Designing a minibinder against a Desulfobacteraceae monooxygenase

How does a binder grip a surface whose charged groups are already comfortable in water? That is the problem at this site on an antibiotic biosynthesis monooxygenase from Desulfobacteraceae. Its helices display many acidic side chains, interspersed with alanines, serines, an isoleucine and a few aromatic rings. Covering the nonpolar parts can pay, but any polar group stripped of water needs a new partner.

The target sequence: MKISAVTVRVKKTFVNDFIEASKIHQADTVKEEGNLRFDFLQSLDDPTLFLFYEAYKSQADIEIHRKADSYRSWREAVDPWMSVPRVGVGYRAVAPDEGESFGYP

The starting binder, a helical protein of 94 residues: SERRESRELEYRIRQIRRHAHSPGTLAVFYGMLKRLRRRFRGRLRRLTRALRRIVEGGFAIHEAIEDEEERRRRIRAYVRERAERVLEELRRRR

Co-folded model of the target and the binder:
């Protein structure tokens, strides 16, 4: 299991565009066989700050995700709207346990 | 296979019908349709081109109308109606 939190900071004028484009991206990603979770979140304190909370079955599934037409099209559209490069940090599950409840119900 | 590609195109048409109403969403779909056109052949390629023209029409409406609420409404109506026609044609398969 591969878990990551990806932080994205967006130029103020593109916040609504980013939300709309990334809802499409989220819908596509959760349909991937290797995806377990792909939550798209916005900070309550800073509307330009977003988080993707992601889980995949394996590293190979992340590679499949990154090669998908939907991912590449999303990146081409949203990259110019980012105010700084996005930051991804890997995690391991401490709780809940990985096996039973980590994905969507 | 052509069956898998047809299901993929149908999914994209439904997404376009539902979500394509702003420059950001139009840009995402334009990029997706560009990639599909390179992969698809025959009828599916022609329908993909038709969808790209619909997205281009959405951009044109955006350029022509200053009021944000009005242009969003007009883009949504325009794209939804035309995407529906392409979906119907895809489902006929002839």
């Amino acid at each position: 299991m591969k878990i990551s939190a990806v932080t994205v900071r967006v130029k103020k004028t593109f916040v609504n565009d980013f939300i709309e484009a990334s809802k499409i991206h989220q819908a596509d990603t959760v349909k991937e066989e290797g995806n377990l979770r792909f939550d798209f979140l916005q900070s309550l304190d800073d509307p330009t700050l977003f988080l993707f909370y992601e889980a995949y079955k394996s590293q190979a599934d992340i590679e499949i995700h990154r090669k998908a037409d939907s991912y590449r099209s999303w990146r081409e559209a949203v990259d110019p709207w980012m105010s700084v490069p996005r930051v991804g940090v890997g995690y391991r599950a401490v709780a809940p346990d990985e096996g039973e409840s980590f994905g969507y119900p | 296979s052509e069956r898998r590609e047809s299901r993929e195109l149908e999914y994209r048409i439904r997404q376009i019908r539902r979500h394509a109403h702003s420059p950001g969403t139009l840009a995402v779909f334009y990029g997706m349709l560009k990639r599909l056109r390179r992969r698809f052949r025959g009828r599916l390629r022609r329908l993909t081109r038709a969808l790209r023209r619909i997205v281009e029409g959405g951009f044109a409406i955006h350029e022509a109308i200053e009021d944000e609420e009005e242009r969003r409404r007009r883009i949504r109506a325009y794209v939804r109606e035309r995407a529906e026609r392409v979906l119907e044609e895809l489902r006929r398969r002839r």

Every structure and binding outcome here is a prediction, with no experimental measurement behind it. Mutations are always in the binder, and each design is compared with the current lead, initially the starting binder.

1. Problem: Binder Tyr11, in helix 1, hydrogen-bonds to target Asp28 and rests against target Lys31, while Phe29, in helix 2, contacts target Ile24. Would p.Tyr11Glu with p.Phe29Leu make a stronger or weaker binder? Solution: Weaker, by prediction, so neither is kept. Leu29 still meets Ile24, Glu11 pairs with Lys31 but approaches the like charge of Asp28, and binder Lys34 gains a salt bridge to target Glu76. Repulsion or the smaller side chain at 29 could be responsible; this pair cannot separate them.

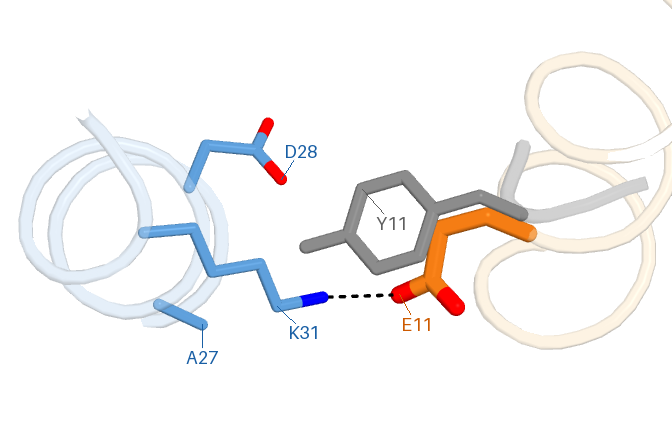
The p.Tyr11Glu site with target Ala27, Asp28 and Lys31, showing the old side chain in gray, the new in orange and target residues in blue. Here and below, any dashes link polar atoms that lie close in one sampled model; the text goes by what most predictions agree on, which may be fewer bonds.

2. Problem: Binder Gln15, in helix 1, hydrogen-bonds to target Asp28, and His21, in the following loop, leans on target Glu20. Do p.Gln15Tyr and p.His21Phe reduce affinity? Solution: Yes, predicted affinity falls sharply, and the current lead stays. No reliable bound arrangement emerges, so there are no new contacts to read. Perhaps the bulky tyrosine cannot reproduce glutamine's hydrogen bond, though the loop mutation may also contribute.

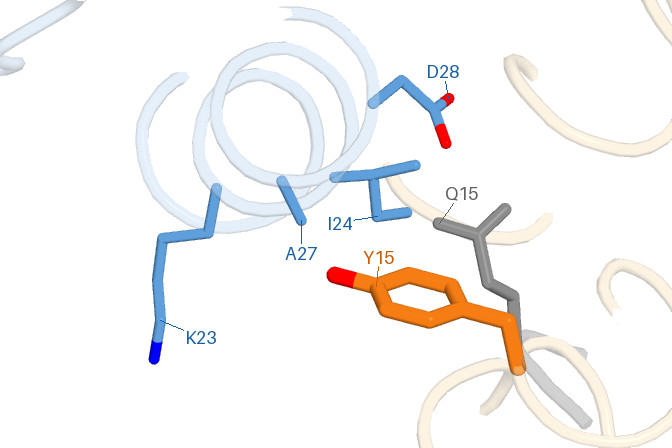
The p.Gln15Tyr site with target Lys23, Ile24, Ala27 and Asp28.

3. Problem: Binder Tyr11 engages target Asp28 and Lys31; Met32, in helix 2, touches target Ser70 and Ser73, with a backbone hydrogen bond to the latter. Are p.Tyr11Ile and p.Met32Leu likely to reinforce the interaction? Solution: No, it is predicted to stay about the same, and neither is adopted. Ile11 has no consistent partner, and Leu32 lies against target Asp69. The tyrosine's contacts appear dispensable, at least in this combination.

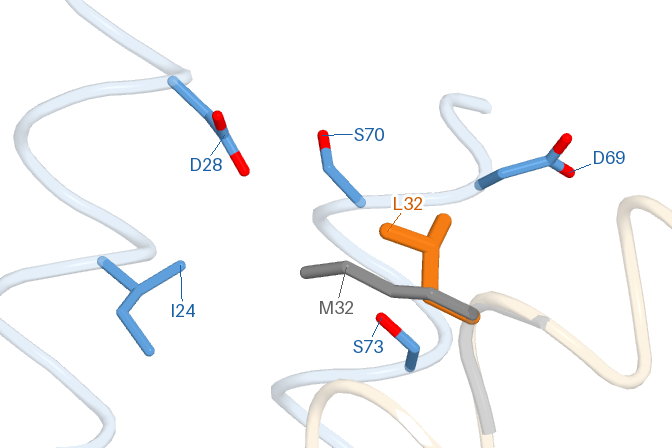
The p.Met32Leu site with target Ile24, Asp28, Asp69, Ser70 and Ser73.

4. Problem: Binder Glu8, in helix 1, sits near the like-charged target Asp69, and Thr25, in helix 2, nestles against target Glu20 and Ile24. Would a design with p.Glu8Lys and p.Thr25Arg be preferred? Solution: No, the current lead is expected to bind far better. The variant cannot be placed dependably on the target. Added positive charge looks attractive on an acidic surface, but arginine may be too long for threonine's space; neither mutation is tested alone.

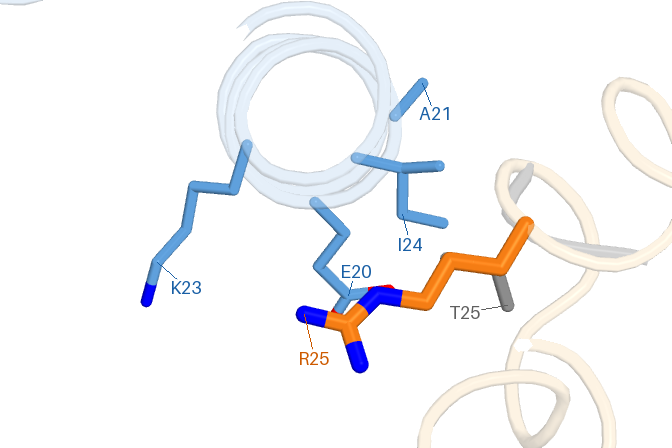
The p.Thr25Arg site with target Glu20, Ala21, Lys23 and Ile24.

5. Problem: Binder Tyr11 and Arg12 both hold target Asp28, by a hydrogen bond and a salt bridge respectively. With p.Tyr11Asn and p.Arg12Lys, would you call the binder stronger or weaker? Solution: Much weaker in the prediction, with no trustworthy complex, and both are dropped. Lysine keeps the charge but lacks arginine's flat array of hydrogen-bond donors, and disturbing two partners of Asp28 together may be too much.

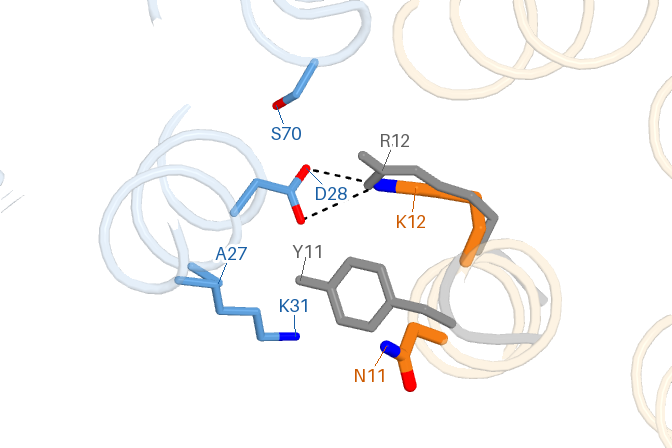
The p.Arg12Lys and p.Tyr11Asn sites with target Ala27, Asp28, Lys31 and Ser70.

6. Problem: Binder Ser22, in the loop, hydrogen-bonds to target Glu20, and Gly24, early in helix 2, grazes target Asp17 and Trp81. Do p.Ser22Tyr and p.Gly24Glu lower affinity? Solution: Yes, computed affinity drops steeply, and the current lead stands. The binding geometry becomes uncertain. Plausibly, glutamate brings bulk and negative charge too near Asp17, or tyrosine forfeits serine's short hydrogen bond.

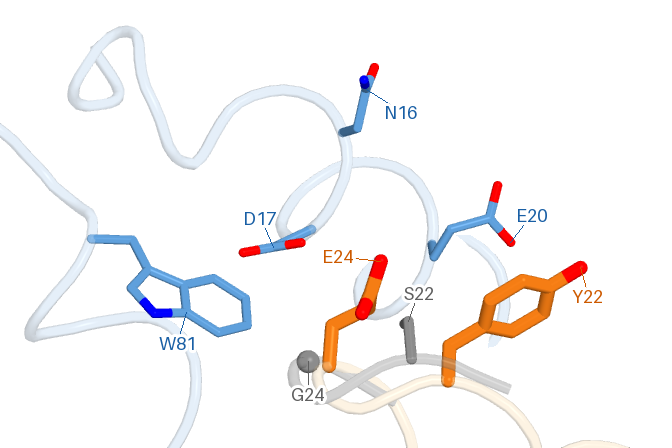
The p.Gly24Glu and p.Ser22Tyr sites with target Asn16, Asp17, Glu20 and Trp81.

7. Problem: Binder Phe29 lays its ring against target Ile24. Is p.Phe29Ala likely to reinforce the interaction? Solution: No, it is predicted to undermine it severely, leaving no credible docked structure, so phenylalanine stays. Here a single mutation is responsible. A methyl group probably cannot cover Ile24 as the ring does, and may also give the binder's own helices less support.

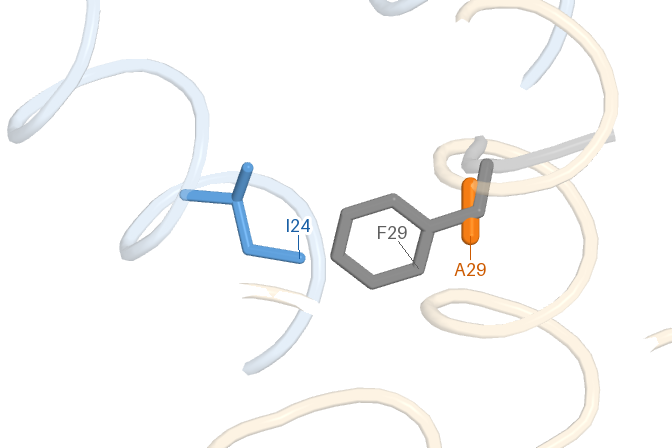
The p.Phe29Ala site with target Ile24.

8. Problem: Binder Arg12, in helix 1, and Arg39, in helix 2, form salt bridges with target Asp28 and Asp69 respectively. Would p.Arg12Tyr with p.Arg39Asn be preferred for engaging the target? Solution: No, modelled binding is far better for the current lead. The variant finds no convincing placement. Removing two positive partners from an acidic site is a likely cause, although their shares are unknown.

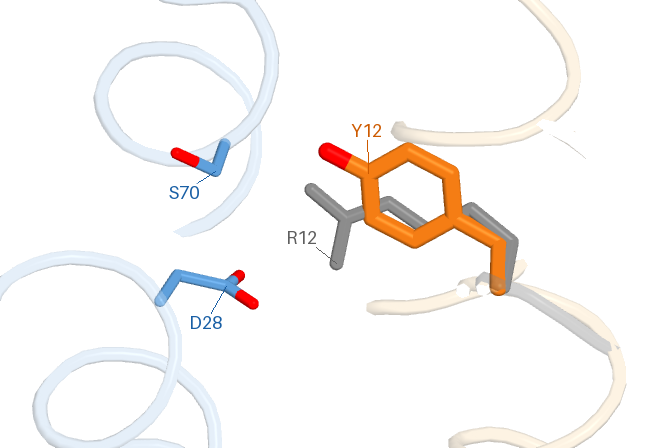
The p.Arg12Tyr variant laid onto the earlier design's pose, with target Asp28 and Ser70.

9. Problem: Binder Gly31, in helix 2, offers only a backbone hydrogen bond to target Ser73, and Arg74, in helix 4, has no lasting target contact. Do p.Gly31Tyr and p.Arg74Ala give a stronger or weaker binder? Solution: A far stronger one, as predicted, and this becomes the current lead. Tyr31 spreads across target Ser73, Glu76 and Ala77, and binder Met32 now also reaches target Asp69. Ala74 remains unengaged. The ring's added coverage is the likeliest explanation, though an indirect effect of Ala74 cannot be excluded.

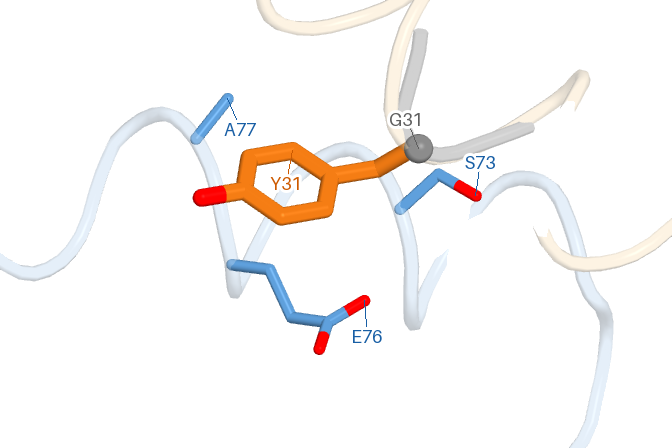
The p.Gly31Tyr site with target Ser73, Glu76 and Ala77.

10. Problem: The binder's own Ala77, in helix 4, has no regular partner on the target. Does p.Ala77Glu reduce affinity? Solution: No, predicted affinity is essentially unchanged, and alanine is retained. Glutamate finds no partner either, presumably because this position lies away from the interface.

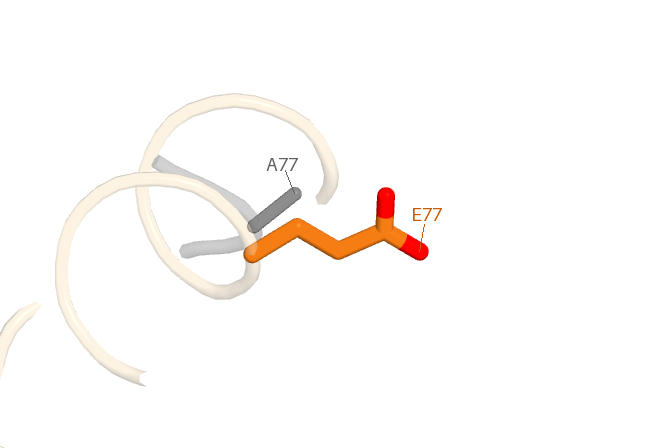
The binder's p.Ala77Glu site, with no target residue near enough to draw.

11. Problem: Binder Phe29 covers target Ile24, and Arg39 pairs with target Asp69. Should p.Phe29Val and p.Arg39Gln reinforce the interaction? Solution: No, the modelled interaction is badly undermined, with no dependable geometry, and both are discarded. Valine is hydrophobic but short, while glutamine is polar but uncharged. Reduced packing would echo design 7, and losing the salt bridge could add to the cost.

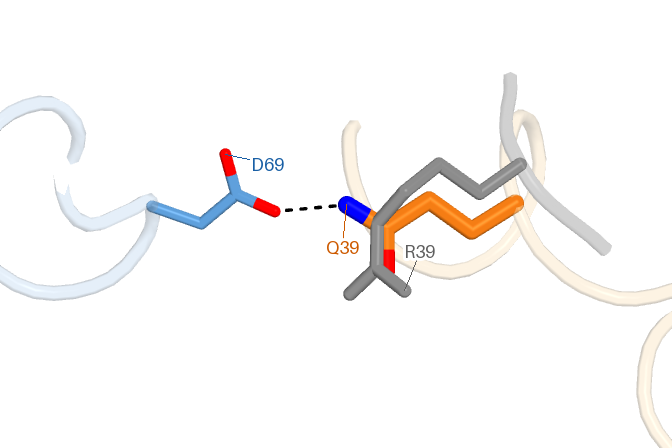
The p.Arg39Gln site with target Asp69.

12. Problem: Binder Tyr11 still hydrogen-bonds to target Asp28 and touches target Lys31. Would p.Tyr11His be preferred? Solution: No, the current lead is predicted to bind better. Histidine only brushes those two residues. Its shorter reach may matter, but isoleucine gives up these contacts in design 3 with no net penalty, so contacts alone do not explain the result.

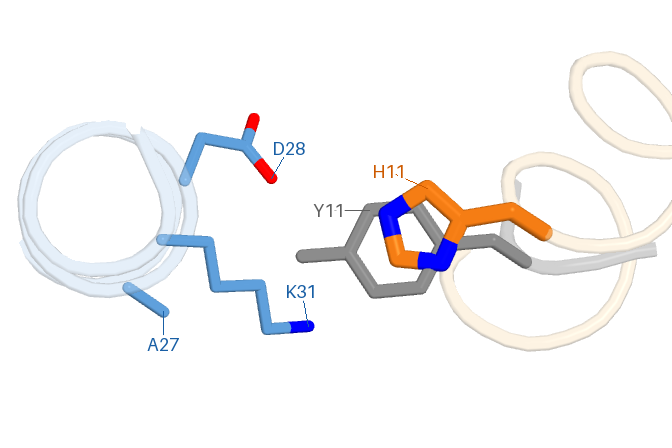
The p.Tyr11His site with target Ala27, Asp28 and Lys31.

13. Problem: Binder Val28, in helix 2, rests on target Ala21. If p.Val28Tyr were made, would the binder be stronger or weaker? Solution: Stronger, by prediction, and it becomes the current lead. Tyr28 lies against target Ile24, Ser73 and Trp74 and hydrogen-bonds to target Asp28 and Ser70. Binder Tyr11 also gains a hydrogen bond to target Lys31. Tyrosine seems suited to this mixed surface, its ring spanning two helical stretches while its hydroxyl finds polar partners.

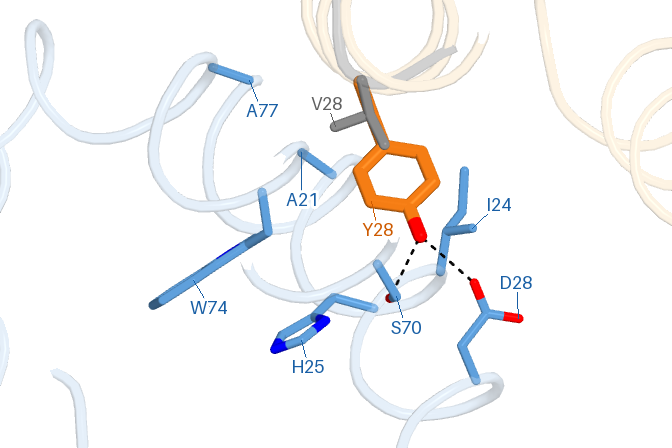
The p.Val28Tyr site with target Ala21, Ile24, His25, Asp28, Ser70, Trp74 and Ala77.

14. Problem: Binder Pro23, at the start of helix 2, scarcely reaches target Asp17; Met32 contacts target Asp69, Ser70 and Ser73. Do p.Pro23Tyr and p.Met32Ile reduce affinity? Solution: No, they raise predicted affinity, and both join the current lead. Tyr23 settles against target Phe14, Asp17 and Trp81. Ile32 lets go of Ser70 but keeps the other contacts, including the backbone hydrogen bond to Ser73, and binder Tyr31 and Arg35 gain hydrogen bonds to that same serine. New aromatic packing and a better-seated helix may both contribute.

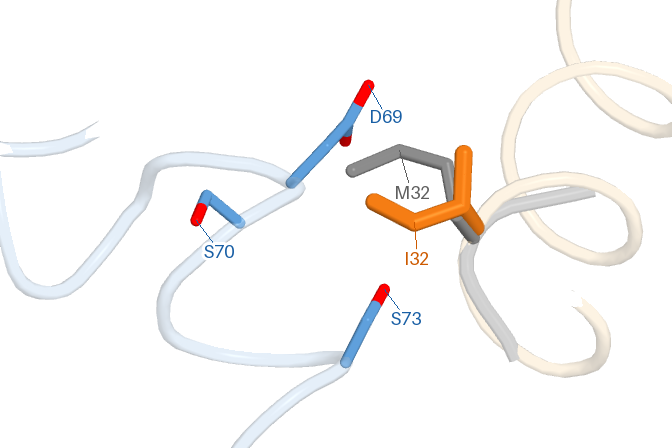
The p.Met32Ile site with target Asp69, Ser70 and Ser73.

15. Problem: Binder Gln15 hydrogen-bonds to target Asp28. Is p.Gln15Met likely to reinforce the interaction? Solution: No, it is expected to undermine it, so glutamine stays. Met15 merely skims target Ile24 and Ala27, and binder Ile32 loses contact with target Asp69. Methionine is similar in size but has no side-chain donor, which suggests that the hydrogen bond is what counts here.

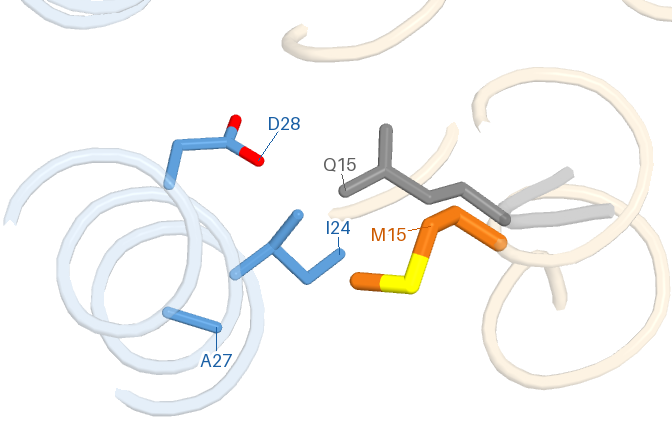
The p.Gln15Met site with target Ile24, Ala27 and Asp28.

16. Problem: Binder His19, in helix 1, touches target Ile24; Tyr28 now contacts target Ile24, His25, Ser73 and Trp74, besides its two hydrogen bonds. Would p.His19Ile with p.Tyr28Gln be preferred? Solution: No, computed binding strongly favors the current lead. Ile19 still meets Ile24, and Gln28 touches target Ala21, Ile24 and Trp74 but makes neither hydrogen bond. Binder Gln15 also releases target Asp28, while binder Glu8 and Ile32 draw away from target Asp69. Losing tyrosine probably loosens the interface, though Ile19 may share the blame.

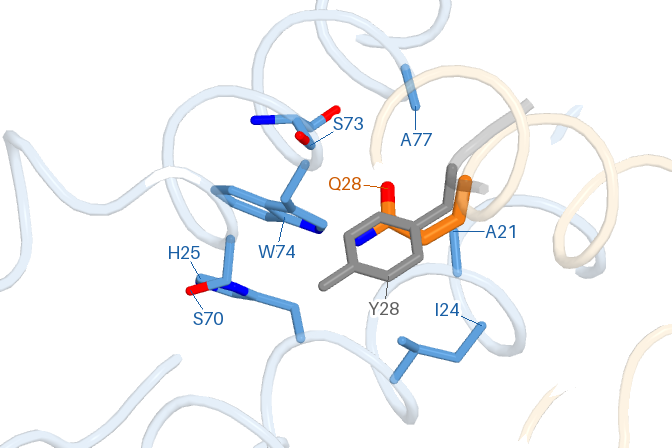
The p.Tyr28Gln site with target Ala21, Ile24, His25, Ser70, Ser73, Trp74 and Ala77.

17. Problem: Binder Gln15 bonds to target Asp28, and Ile32 sits against target Asp69 and Ser73. Would p.Gln15Asn and p.Ile32Thr leave the binder stronger or weaker? Solution: Far weaker in the model, and neither is kept. Asn15 only grazes target Ile24, Thr32 retains just the backbone hydrogen bond to Ser73, and binder Arg35 loses its bond to that serine. Asparagine probably falls short of Asp28, while threonine offers less nonpolar surface.

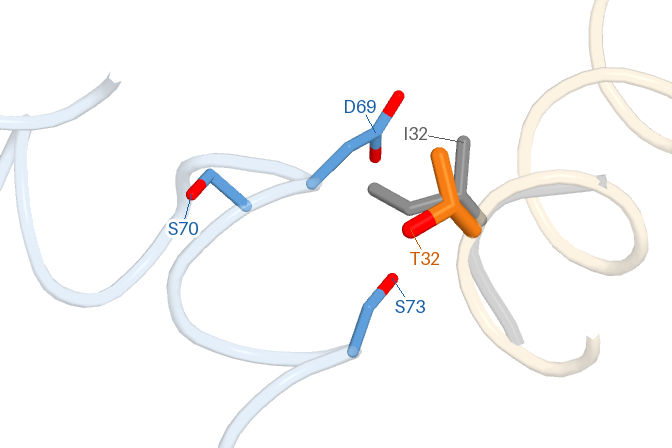
The p.Ile32Thr site with target Asp69, Ser70 and Ser73.

18. Problem: Binder Tyr11 now hydrogen-bonds to both target Asp28 and Lys31. Does p.Tyr11Glu on its own reduce affinity? Solution: No, predicted affinity is about the same, and tyrosine remains. A salt bridge from Glu11 to Lys31 may offset the lost bonds. This casts suspicion on p.Phe29Leu in design 1, although the surrounding binder has changed since then.

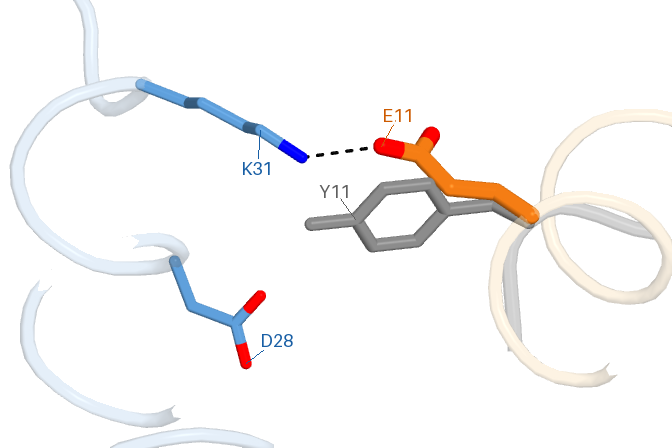
The p.Tyr11Glu site with target Asp28 and Lys31.

19. Problem: Binder Tyr11 links target Asp28 and Lys31, and Gly24 now makes a backbone hydrogen bond to target Asp17. Are p.Tyr11Ala and p.Gly24Thr likely to reinforce the interaction? Solution: No, they are predicted to undermine it greatly, and no reliable complex results. Since position 11 tolerates some replacements, crowding by a branched threonine at 24 is a reasonable suspect, but an unproven one.

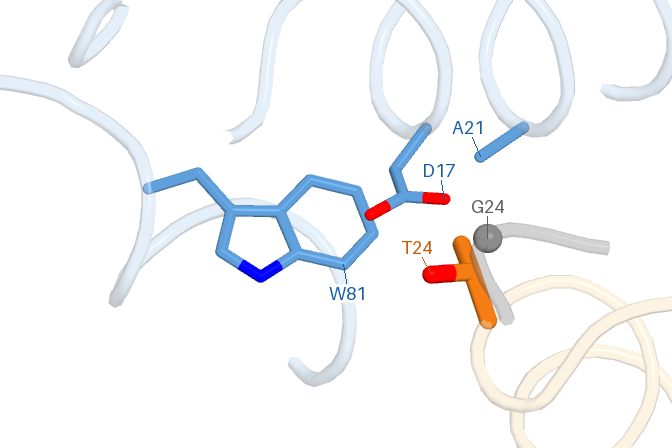
The p.Gly24Thr site with target Asp17, Ala21 and Trp81.

The best design overall is design 14, predicted to bind far better than the start and with a confidently modelled interface. It carries p.Pro23Tyr, p.Val28Tyr, p.Gly31Tyr, p.Met32Ile and p.Arg74Ala.

Its sequence: SERRESRELEYRIRQIRRHAHSYGTLAYFYYILKRLRRRFRGRLRRLTRALRRIVEGGFAIHEAIEDEEERRRAIRAYVRERAERVLEELRRRR

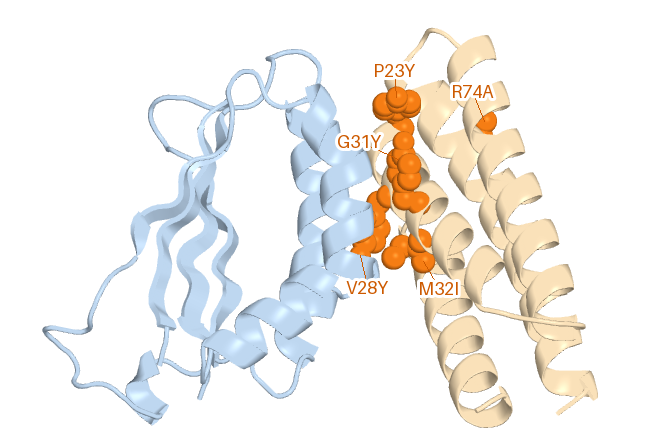
The final complex, with the target in pale blue, the binder in pale orange and side chains that differ from the start as orange spheres.

What, then, does this target want? The predictions favor broad aromatic coverage from binder helix 2: Tyr23 on target Phe14 and Trp81, Tyr28 between target Ile24 and Trp74 with polar partners for its hydroxyl, Phe29 on target Ile24, and Tyr31 across target Ser73, Glu76 and Ala77. Single mutations support positions 28 and 29; the evidence for 23 and 31 comes from pairs. At binder position 32, a sizeable nonpolar side chain appears suitable.

Around that packing, the predictions favor donors and positive charges that reach the target's acids: binder Gln15 and Arg12 for target Asp28, and binder Arg39 for target Asp69. Binder position 11 is more forgiving, though not indifferent. They argue against shrinking Phe29 or removing the amide of Gln15 and, less certainly because the mutations come paired, against replacing those arginines or enlarging the binder's small Ser22, Gly24 and Thr25.